# Mutating a nanobody against an acyl carrier protein

The target, an acyl carrier protein from Flavobacteriales: MKEKIIQIMAEVFEMPINDFPVEISQDSIENWDSLRHLNLIVELEETFNKSFNPEDIAEMTSLEKIMDFLSN

The starting binder, a nanobody (VHH): EVQLVESGGGLVQPGGSLRLSCAASGFTPDIYIDSWVRQAPGKGLEWVSYIFSDGGRTNYADSVKGRFTISRDNSKNTLYLQMNSLRAEDTASYYCARFHLLDPDLNVWGQGTLVTVSS

Folding the sequences together gives this model.
Amino acid sequence: MKEKIIQIMAEVFEMPINDFPVEISQDSIENWDSLRHLNLIVELEETFNKSFNPEDIAEMTSLEKIMDFLSN
Amino acid sequence: EVQLVESGGGLVQPGGSLRLSCAASGFTPDIYIDSWVRQAPGKGLEWVSYIFSDGGRTNYADSVKGRFTISRDNSKNTLYLQMNSLRAEDTASYYCARFHLLDPDLNVWGQGTLVTVSS
């Protein structure tokens, strides 16, 4: 799960996996804007066959939080 | 500042249809998510459907897929929910809400409109 999420992030943010900081979040990824966030959510929903609550989408701003939402 | 006002709720028999409207006033300059959320009597909030402000993406709760359709009319700044094949389980207060993609302090809720599905 974690490795797949990071692969998706690499594609959406157009960054090599090796360029990601230890703690991956909106604060640590400079190009994590609204358009990239939209694309990330779309790809996560398709890959994990999930429908996220719209309220939760705005809170899915770190790898840790994304893993928490995908774990239930 | 954005304000949302719902209308179109009412009493309808099972198998019937209703269309809810949500008129938005004001401007939101960033990507946002317009949604319908409902609350059945004595229950918690359940998201129903949402549509992204870029116009291309919609999503639905499994409980309403194939029966409900979300749409927007950008010229009227209005969100719609077409509800077909209504069931008693759909009885709830329906709220429209606008969720900012990255700043939840900008989220806005309407006042709600009651839908009752009953014989």
């Amino acid at each position: 799960m974690k490795e797949k999420i990071i692969q998706i992030m690499a594609e959406v943010f157009e960054m090599p996996i090796n360029d990601f900081p230890v703690e991956i979040s909106q604060d640590s990824i400079e190009n994590w804007d609204s358009l990239r966030h939209l694309n990330l959510i779309v790809e996560l929903e398709e890959t994990f066959n999930k429908s996220f609550n719209p309220e939760d989408i705005a809170e899915m701003t770190s790898l840790e939080k994304i893993m928490d939402f995908l774990s239930n | 500042e954005v304000q949302l006002v719902e209308s179109g709720g009412g009493l309808v028999q099972p198998g019937g249809s209703l269309r809810l409207s949500c008129a938005a006033s004001g401007f939101t300059p960033d990507i946002y998510i317009d949604s319908w959320v409902r609350q059945a009597p004595g229950k918690g909030l359940e998201w129903v459907s949402y549509i992204f402000s870029d116009g291309g993406r919609t999503n639905y709760a499994d409980s309403v897929k194939g029966r409900f359709t979300i749409s927007r009319d950008n010229s009227k700044n209005t969100l719609y929910l077409q509800m077909n094949s209504l069931r008693a389980e759909d009885t709830a207060s329906y709220y429209c809400a606008r969720f900012h993609l990255l700043d939840p302090d900008l989220n806005v809720w309407g006042q709600g409109t009651l839908v009752t599905v009953s014989s």

The site on the target was mostly helical. It offered the nonpolar side chains of Leu35, Leu38, Ile41, Val42, Pro54 and Ile57, polar residues such as Ser34, His37 and Ser51, and the acidic Glu45, Glu46 and Glu55. Residues are numbered sequentially along each chain, not by an antibody scheme.

All structures and binding outcomes here were computed, not measured. Each mutant was made from, and compared with, the best design so far, called the reference. The first reference was the starting nanobody, which could not be placed on the target with confidence.

## 1. Ile31Gly/Phe99Leu

Predicted affinity was essentially unaltered by Ile31Gly/Phe99Leu. The pair removed a side chain from the first binding loop, CDR1, and an aromatic ring from the third, CDR3. Neither mutant nor reference had a dependable pose, so no contacts could be compared.

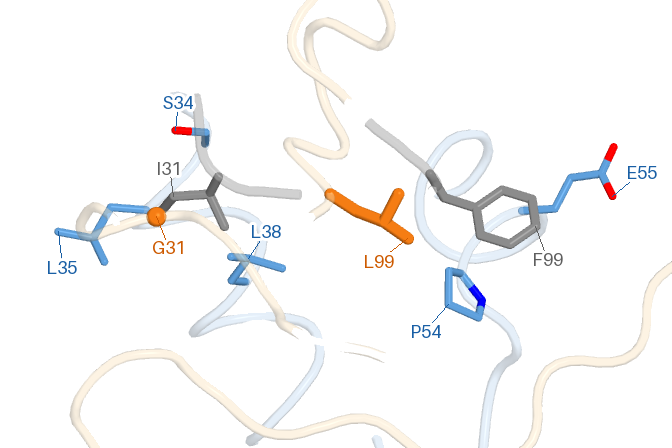
Ile31Gly/Phe99Leu, with old side chains in gray, new ones in orange, and target Ser34, Leu35, Leu38, Pro54 and Glu55 in blue. These views use one predicted model apiece and draw its polar contacts as dashes; the description keeps to bonds found in a majority of the models.

## 2. His100Met

After His100Met, modelled binding moved neither up nor down to any real extent. A flexible, nonpolar chain replaced a polar ring in CDR3, and the binder's placement stayed uncertain.

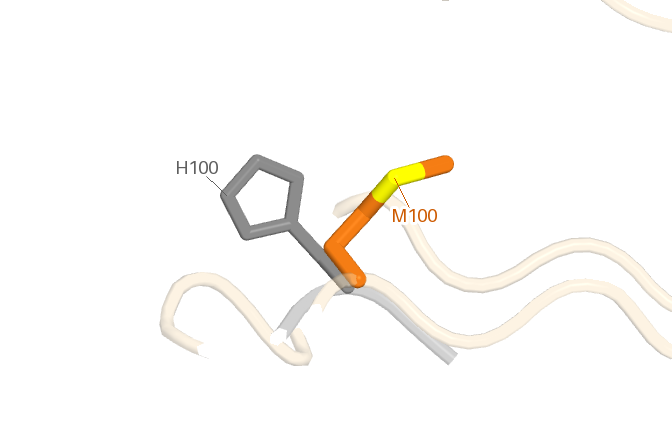
His100Met, with no target residue near enough to draw.

## 3. Phe99Tyr

Phe99Tyr was predicted to be about neutral for binding. The added hydroxyl gave this CDR3 ring a way to form hydrogen bonds, but no clear binding mode emerged.

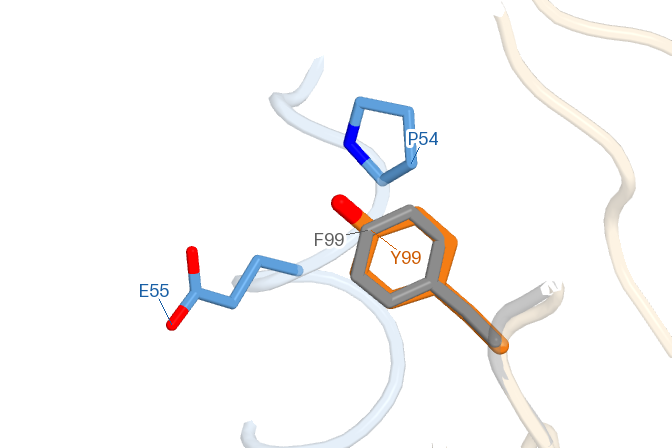
Phe99Tyr beside target Pro54 and Glu55.

## 4. Tyr50Phe

The Tyr50Phe mutant's computed binding was on par with that of the reference. This CDR2 residue kept its ring and lost its hydroxyl. With neither design reliably docked, the tie said little about the hydroxyl's worth in a formed interface.

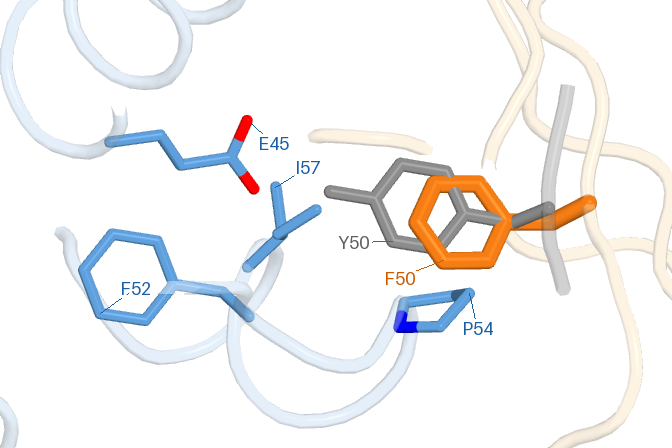
Tyr50Phe with target Glu45, Phe52, Pro54 and Ile57.

## 5. Leu101Lys

Next to the reference, the Leu101Lys mutant was predicted to bind worse. A charged side chain replaced a hydrophobic one in CDR3. The cost of burying a charge may have been responsible, although both poses were too doubtful to confirm this.

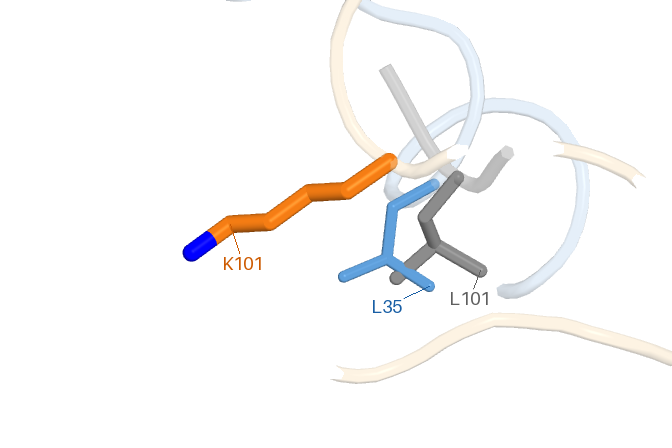
Leu101Lys near target Leu35, with the old binder laid onto the new pose.

## 6. His100Phe

With His100Phe, the binder was expected to hold the target about as firmly as before. Like methionine, a nonpolar ring at this CDR3 position left the docking unresolved.

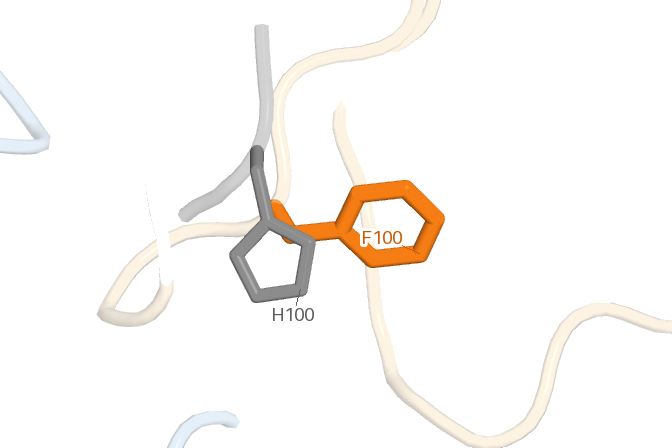
His100Phe, with no target residue within drawing range.

## 7. Tyr50Arg/Arg57Leu

Computed affinity was much the same with Tyr50Arg/Arg57Leu. The pair relocated a positive charge within CDR2 without producing a trustworthy pose, and the starting nanobody remained the reference.

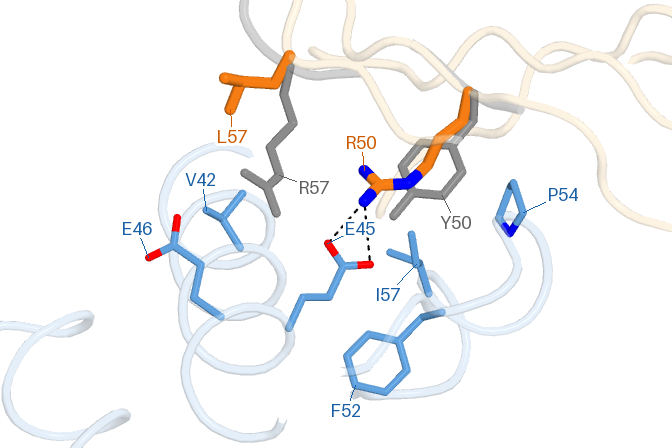
Tyr50Arg/Arg57Leu with target Val42, Glu45, Glu46, Phe52, Pro54 and Ile57.

## 8. Ile31Leu/Ser35Thr

After Ile31Leu/Ser35Thr, modelled binding moved upward, and this mutant became the reference. The binder now had a well-defined pose. In CDR1, Leu31 lay against target Ser34, Leu35 and Leu38, while Thr35 met target Pro54.

Leucine branches farther from the backbone than isoleucine, and threonine adds a methyl group to serine. Either might have improved the fit to these largely nonpolar surfaces, but because they arrived together, neither could be credited alone.

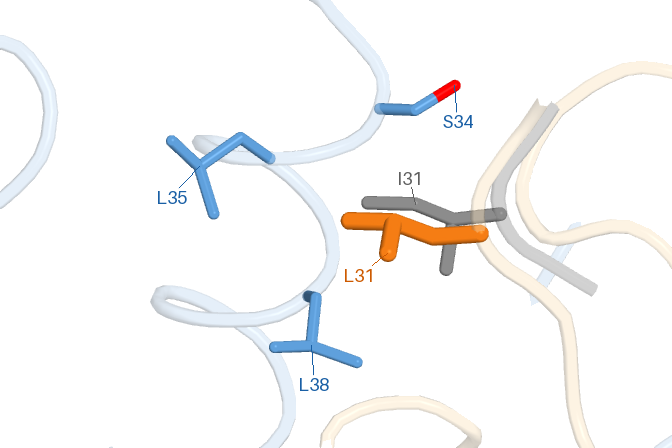
Ile31Leu against target Ser34, Leu35 and Leu38.

## 9. Phe52Ile

Phe52Ile was predicted to hinder binding. The binder's Phe52, in CDR2, had covered target Leu38, Ile41, Val42 and Ile57, whereas the mutant could not be placed reliably. Isoleucine is also hydrophobic, but probably lacked the breadth to span this patch.

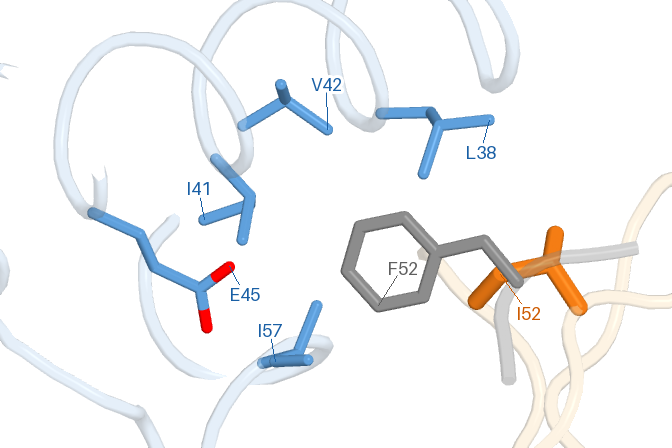
Phe52Ile facing target Leu38, Ile41, Val42, Glu45 and Ile57.

## 10. Asn107Asp

The Asn107Asp mutant's computed binding was far weaker than that of the reference, and its pose was uncertain. Asn107, in CDR3, had made no lasting contact with the target, so contacts did not explain the loss. A new negative charge may have disturbed the loop or been unwelcome near an acidic target.

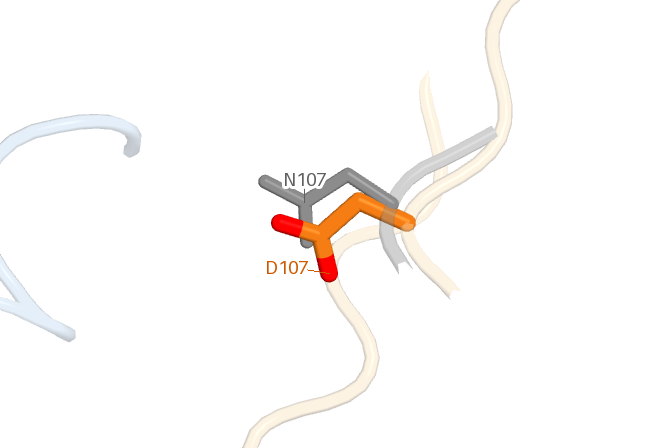
Asn107Asp laid onto the earlier design's pose, with no target residue close enough to show.

## 11. Leu31Ile/Ser53Gly

Next to the reference, Leu31Ile/Ser53Gly was predicted to bind worse. Ile31 touched target Ser34, Leu35 and Leu38, just as leucine had, and CDR2 position 53 made no persistent contact before or after. The contacts therefore gave no explanation. A poorer fit of isoleucine and a loop loosened by glycine were both possible.

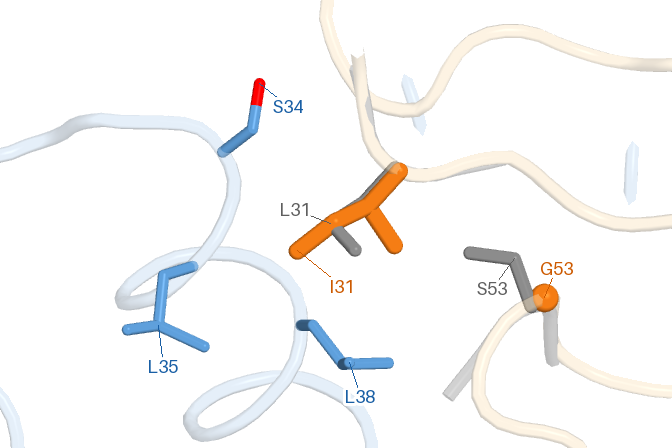
Leu31Ile/Ser53Gly with target Ser34, Leu35 and Leu38.

## 12. Asp54Asn/Leu101Gly

With Asp54Asn/Leu101Gly, the binder was expected to hold the target far less firmly. Asp54 in CDR2 and Leu101 in CDR3 had both rested on target Leu38, and the mutant had no settled pose. Glycine plausibly cost both packing and rigidity, though its effect could not be separated from that of Asp54Asn.

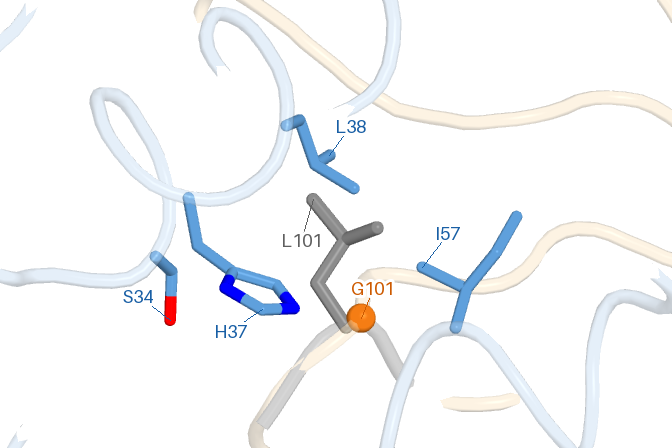
Leu101Gly near target Ser34, His37, Leu38 and Ile57.

## 13. Asp30Tyr

Predicted affinity was compromised by Asp30Tyr. Asp30, in CDR1, had formed a hydrogen bond with target Ser34, and with tyrosine the docking became doubtful. A short carboxylate is a good partner for a serine hydroxyl, and the bulky ring probably could not take its place.

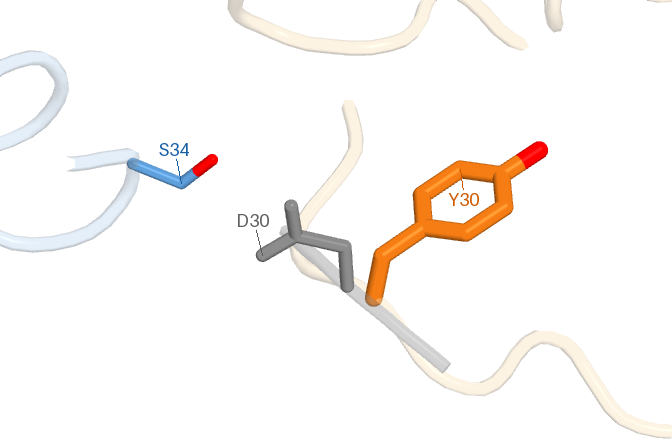
Asp30Tyr beside target Ser34.

## 14. Leu101His

After Leu101His, modelled binding moved sharply downward. Leucine had leaned on target Leu38, while the histidine mutant found no convincing placement. As with lysine earlier, a more polar side chain seemed ill suited to this position.

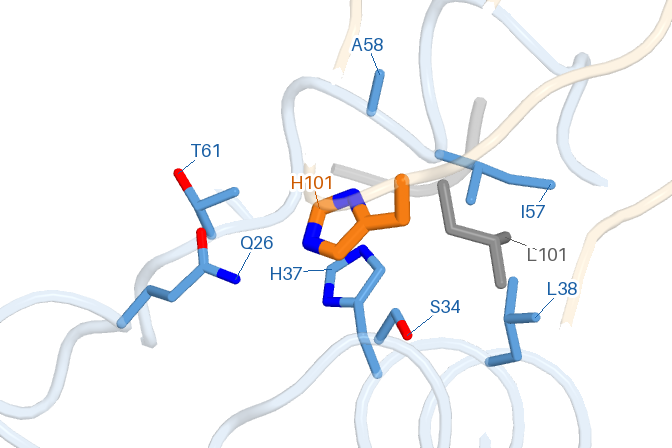
Leu101His among target Gln26, Ser34, His37, Leu38, Ile57, Ala58 and Thr61.

## 15. Leu101Pro

Leu101Pro was predicted to help binding greatly, and it joined Ile31Leu/Ser35Thr in the reference. Pro101 kept the contact with target Leu38 and also reached target Ser34. Elsewhere, binder Ile33 gained a contact with target Leu38 as binder Asp54 lost one. Binder Asn59 switched its hydrogen bond from target Glu45 to target Ser51, and binder Tyr50 lost its bond to the backbone of target Phe52.

Proline offers a compact nonpolar ring and restricts the backbone, so it may have held CDR3 in a shape that fitted the site. Lysine, glycine and histidine offered neither property.

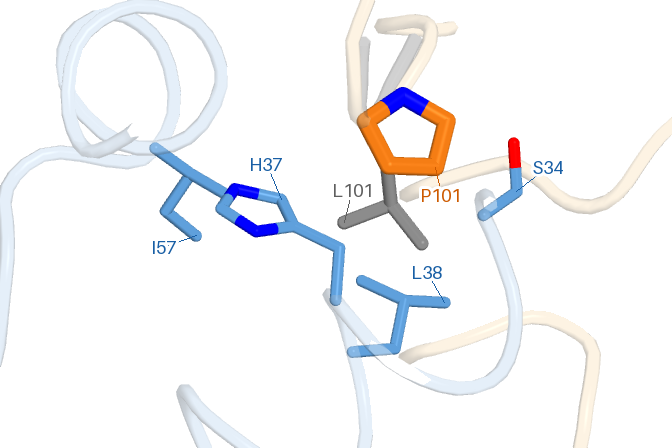
Leu101Pro near target Ser34, His37, Leu38 and Ile57.

## 16. Asp30Tyr

When Asp30Tyr was made in the Pro101 background, computed binding was far weaker than that of the reference. This time the mutant's contacts could be read. The hydrogen bond to target Ser34 disappeared, and Tyr30 found no stable partner. Binder Phe52 also lost touch with target Ile41 and Ile57, suggesting that the disturbance spread beyond CDR1.

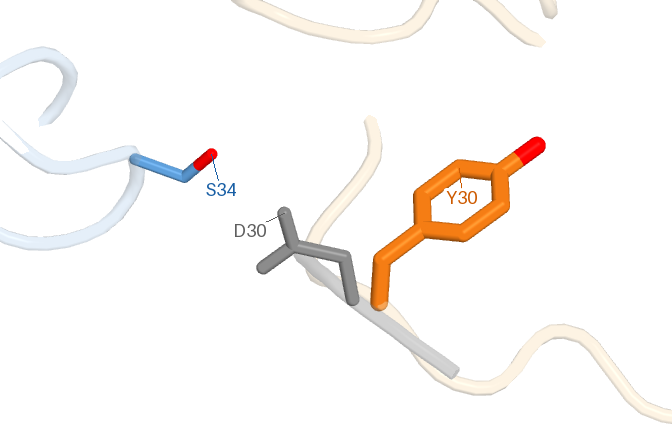
Asp30Tyr with target Ser34.

## 17. Thr35Phe

Next to the reference, the Thr35Phe mutant was predicted to bind far worse. Phe35 retained threonine's contact with target Pro54 and added target Glu55, while binder His100 gained a hydrogen bond to target Ser34. However, binder Phe99 came away from target Pro54. The large new ring probably crowded it out, at a cost the added contacts did not repay.

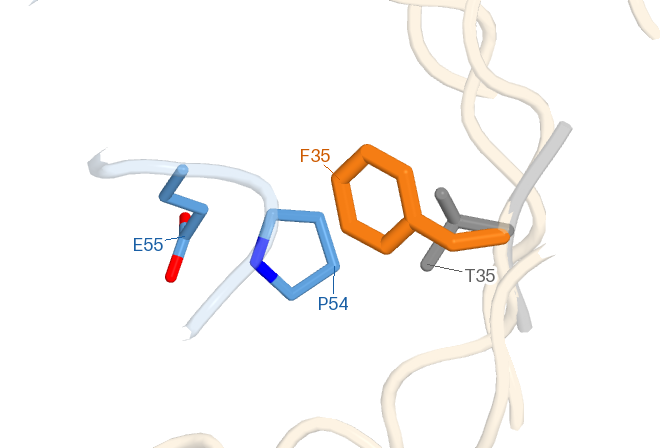
Thr35Phe beside target Pro54 and Glu55.

## 18. Tyr50Val

With Tyr50Val, the binder was expected to hold the target much less firmly. Tyr50 had hydrogen-bonded to target Glu45 and pressed against target Pro54. Valine has neither the hydroxyl nor the reach, which may be why the mutant lacked a reliable pose. Losing this tyrosine had mattered little in mutant 7, presumably because no defined interface then depended on it.

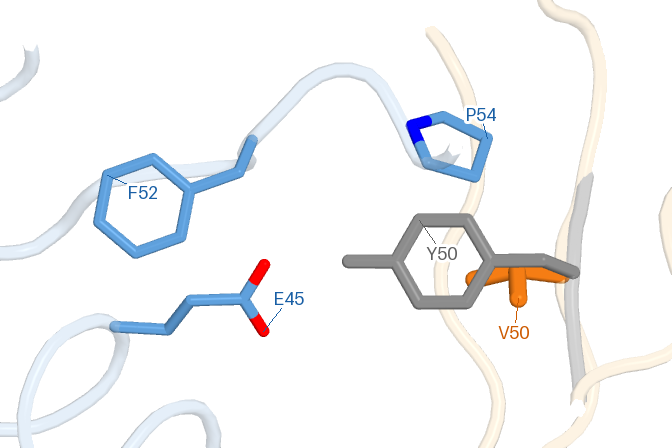
Tyr50Val laid onto the earlier design's pose, with target Glu45, Phe52 and Pro54.

## 19. Thr35Ser

Predicted affinity was improved by Thr35Ser, which restored the starting residue and gave a new reference. Serine only grazed target Pro54, where threonine had packed against it. The binder's framework residue Trp47 gained a contact with target Phe52, while the binder's own Phe52 lost target Ile41 and Ile57.

In the Pro101 background, serine thus outranked threonine, which outranked phenylalanine. A small side chain here probably let the surrounding aromatic residues settle around target Pro54.

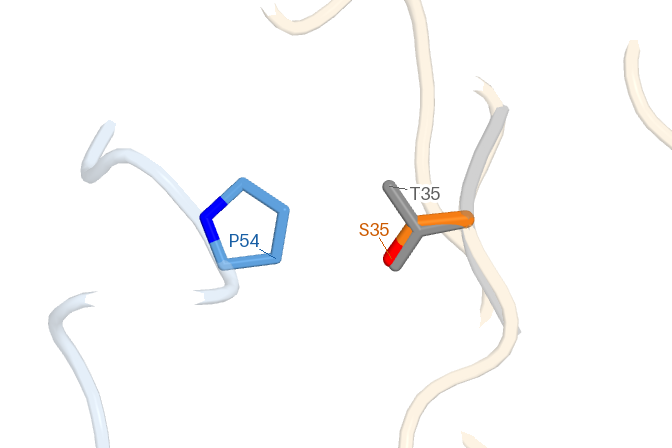
Thr35Ser beside target Pro54.

## The resulting design

The best design overall was mutant 19: EVQLVESGGGLVQPGGSLRLSCAASGFTPDLYIDSWVRQAPGKGLEWVSYIFSDGGRTNYADSVKGRFTISRDNSKNTLYLQMNSLRAEDTASYYCARFHPLDPDLNVWGQGTLVTVSS

It differed from the start only by Ile31Leu/Leu101Pro, yet was predicted to bind far better, through a confidently modelled interface.

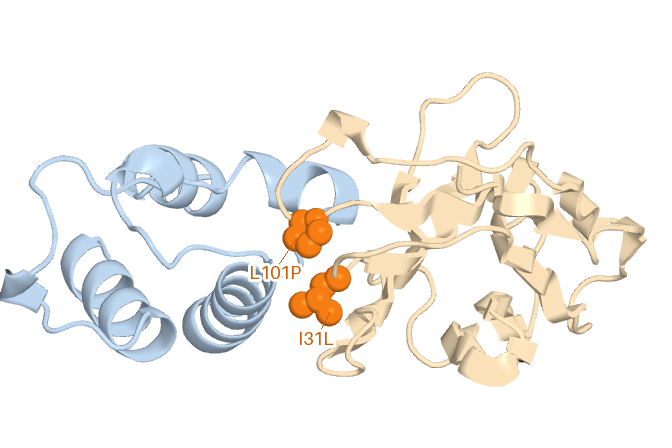
The whole final complex, with the target in pale blue, the binder in pale orange and side chains that differ from the start as orange spheres.

## What this target wants from a binder

The predictions favored nonpolar cover for target Leu38, supplied by binder Leu31, Ile33, Phe52 and Pro101. Proline at 101 gave the clearest gain from a single mutation, and a ring at 52 did better than isoleucine. Leucine appeared preferable at 31, although that position was never changed alone. Binder Leu102 extended the interface over target Gln26, Asp33, Ser34 and His37.

Around target Pro54, the favored arrangement was aromatic packing by binder Trp47, Tyr50 and Phe99, with a small serine at binder position 35. Polar partners completed the modelled interface. Binder Asp30 hydrogen-bonded to target Ser34, binder Tyr50 to target Glu45, and binder Asn59 to target Glu45 and Ser51. Binder Arg57 formed salt bridges with target Glu45 and Glu46.

In the binder, the predictions argued against a bulky ring at 30 or 35, smaller aliphatic residues at 50 or 52, and lysine, histidine or probably glycine at 101. They also disfavored aspartate at 107, even though the original asparagine had no regular contact with the target.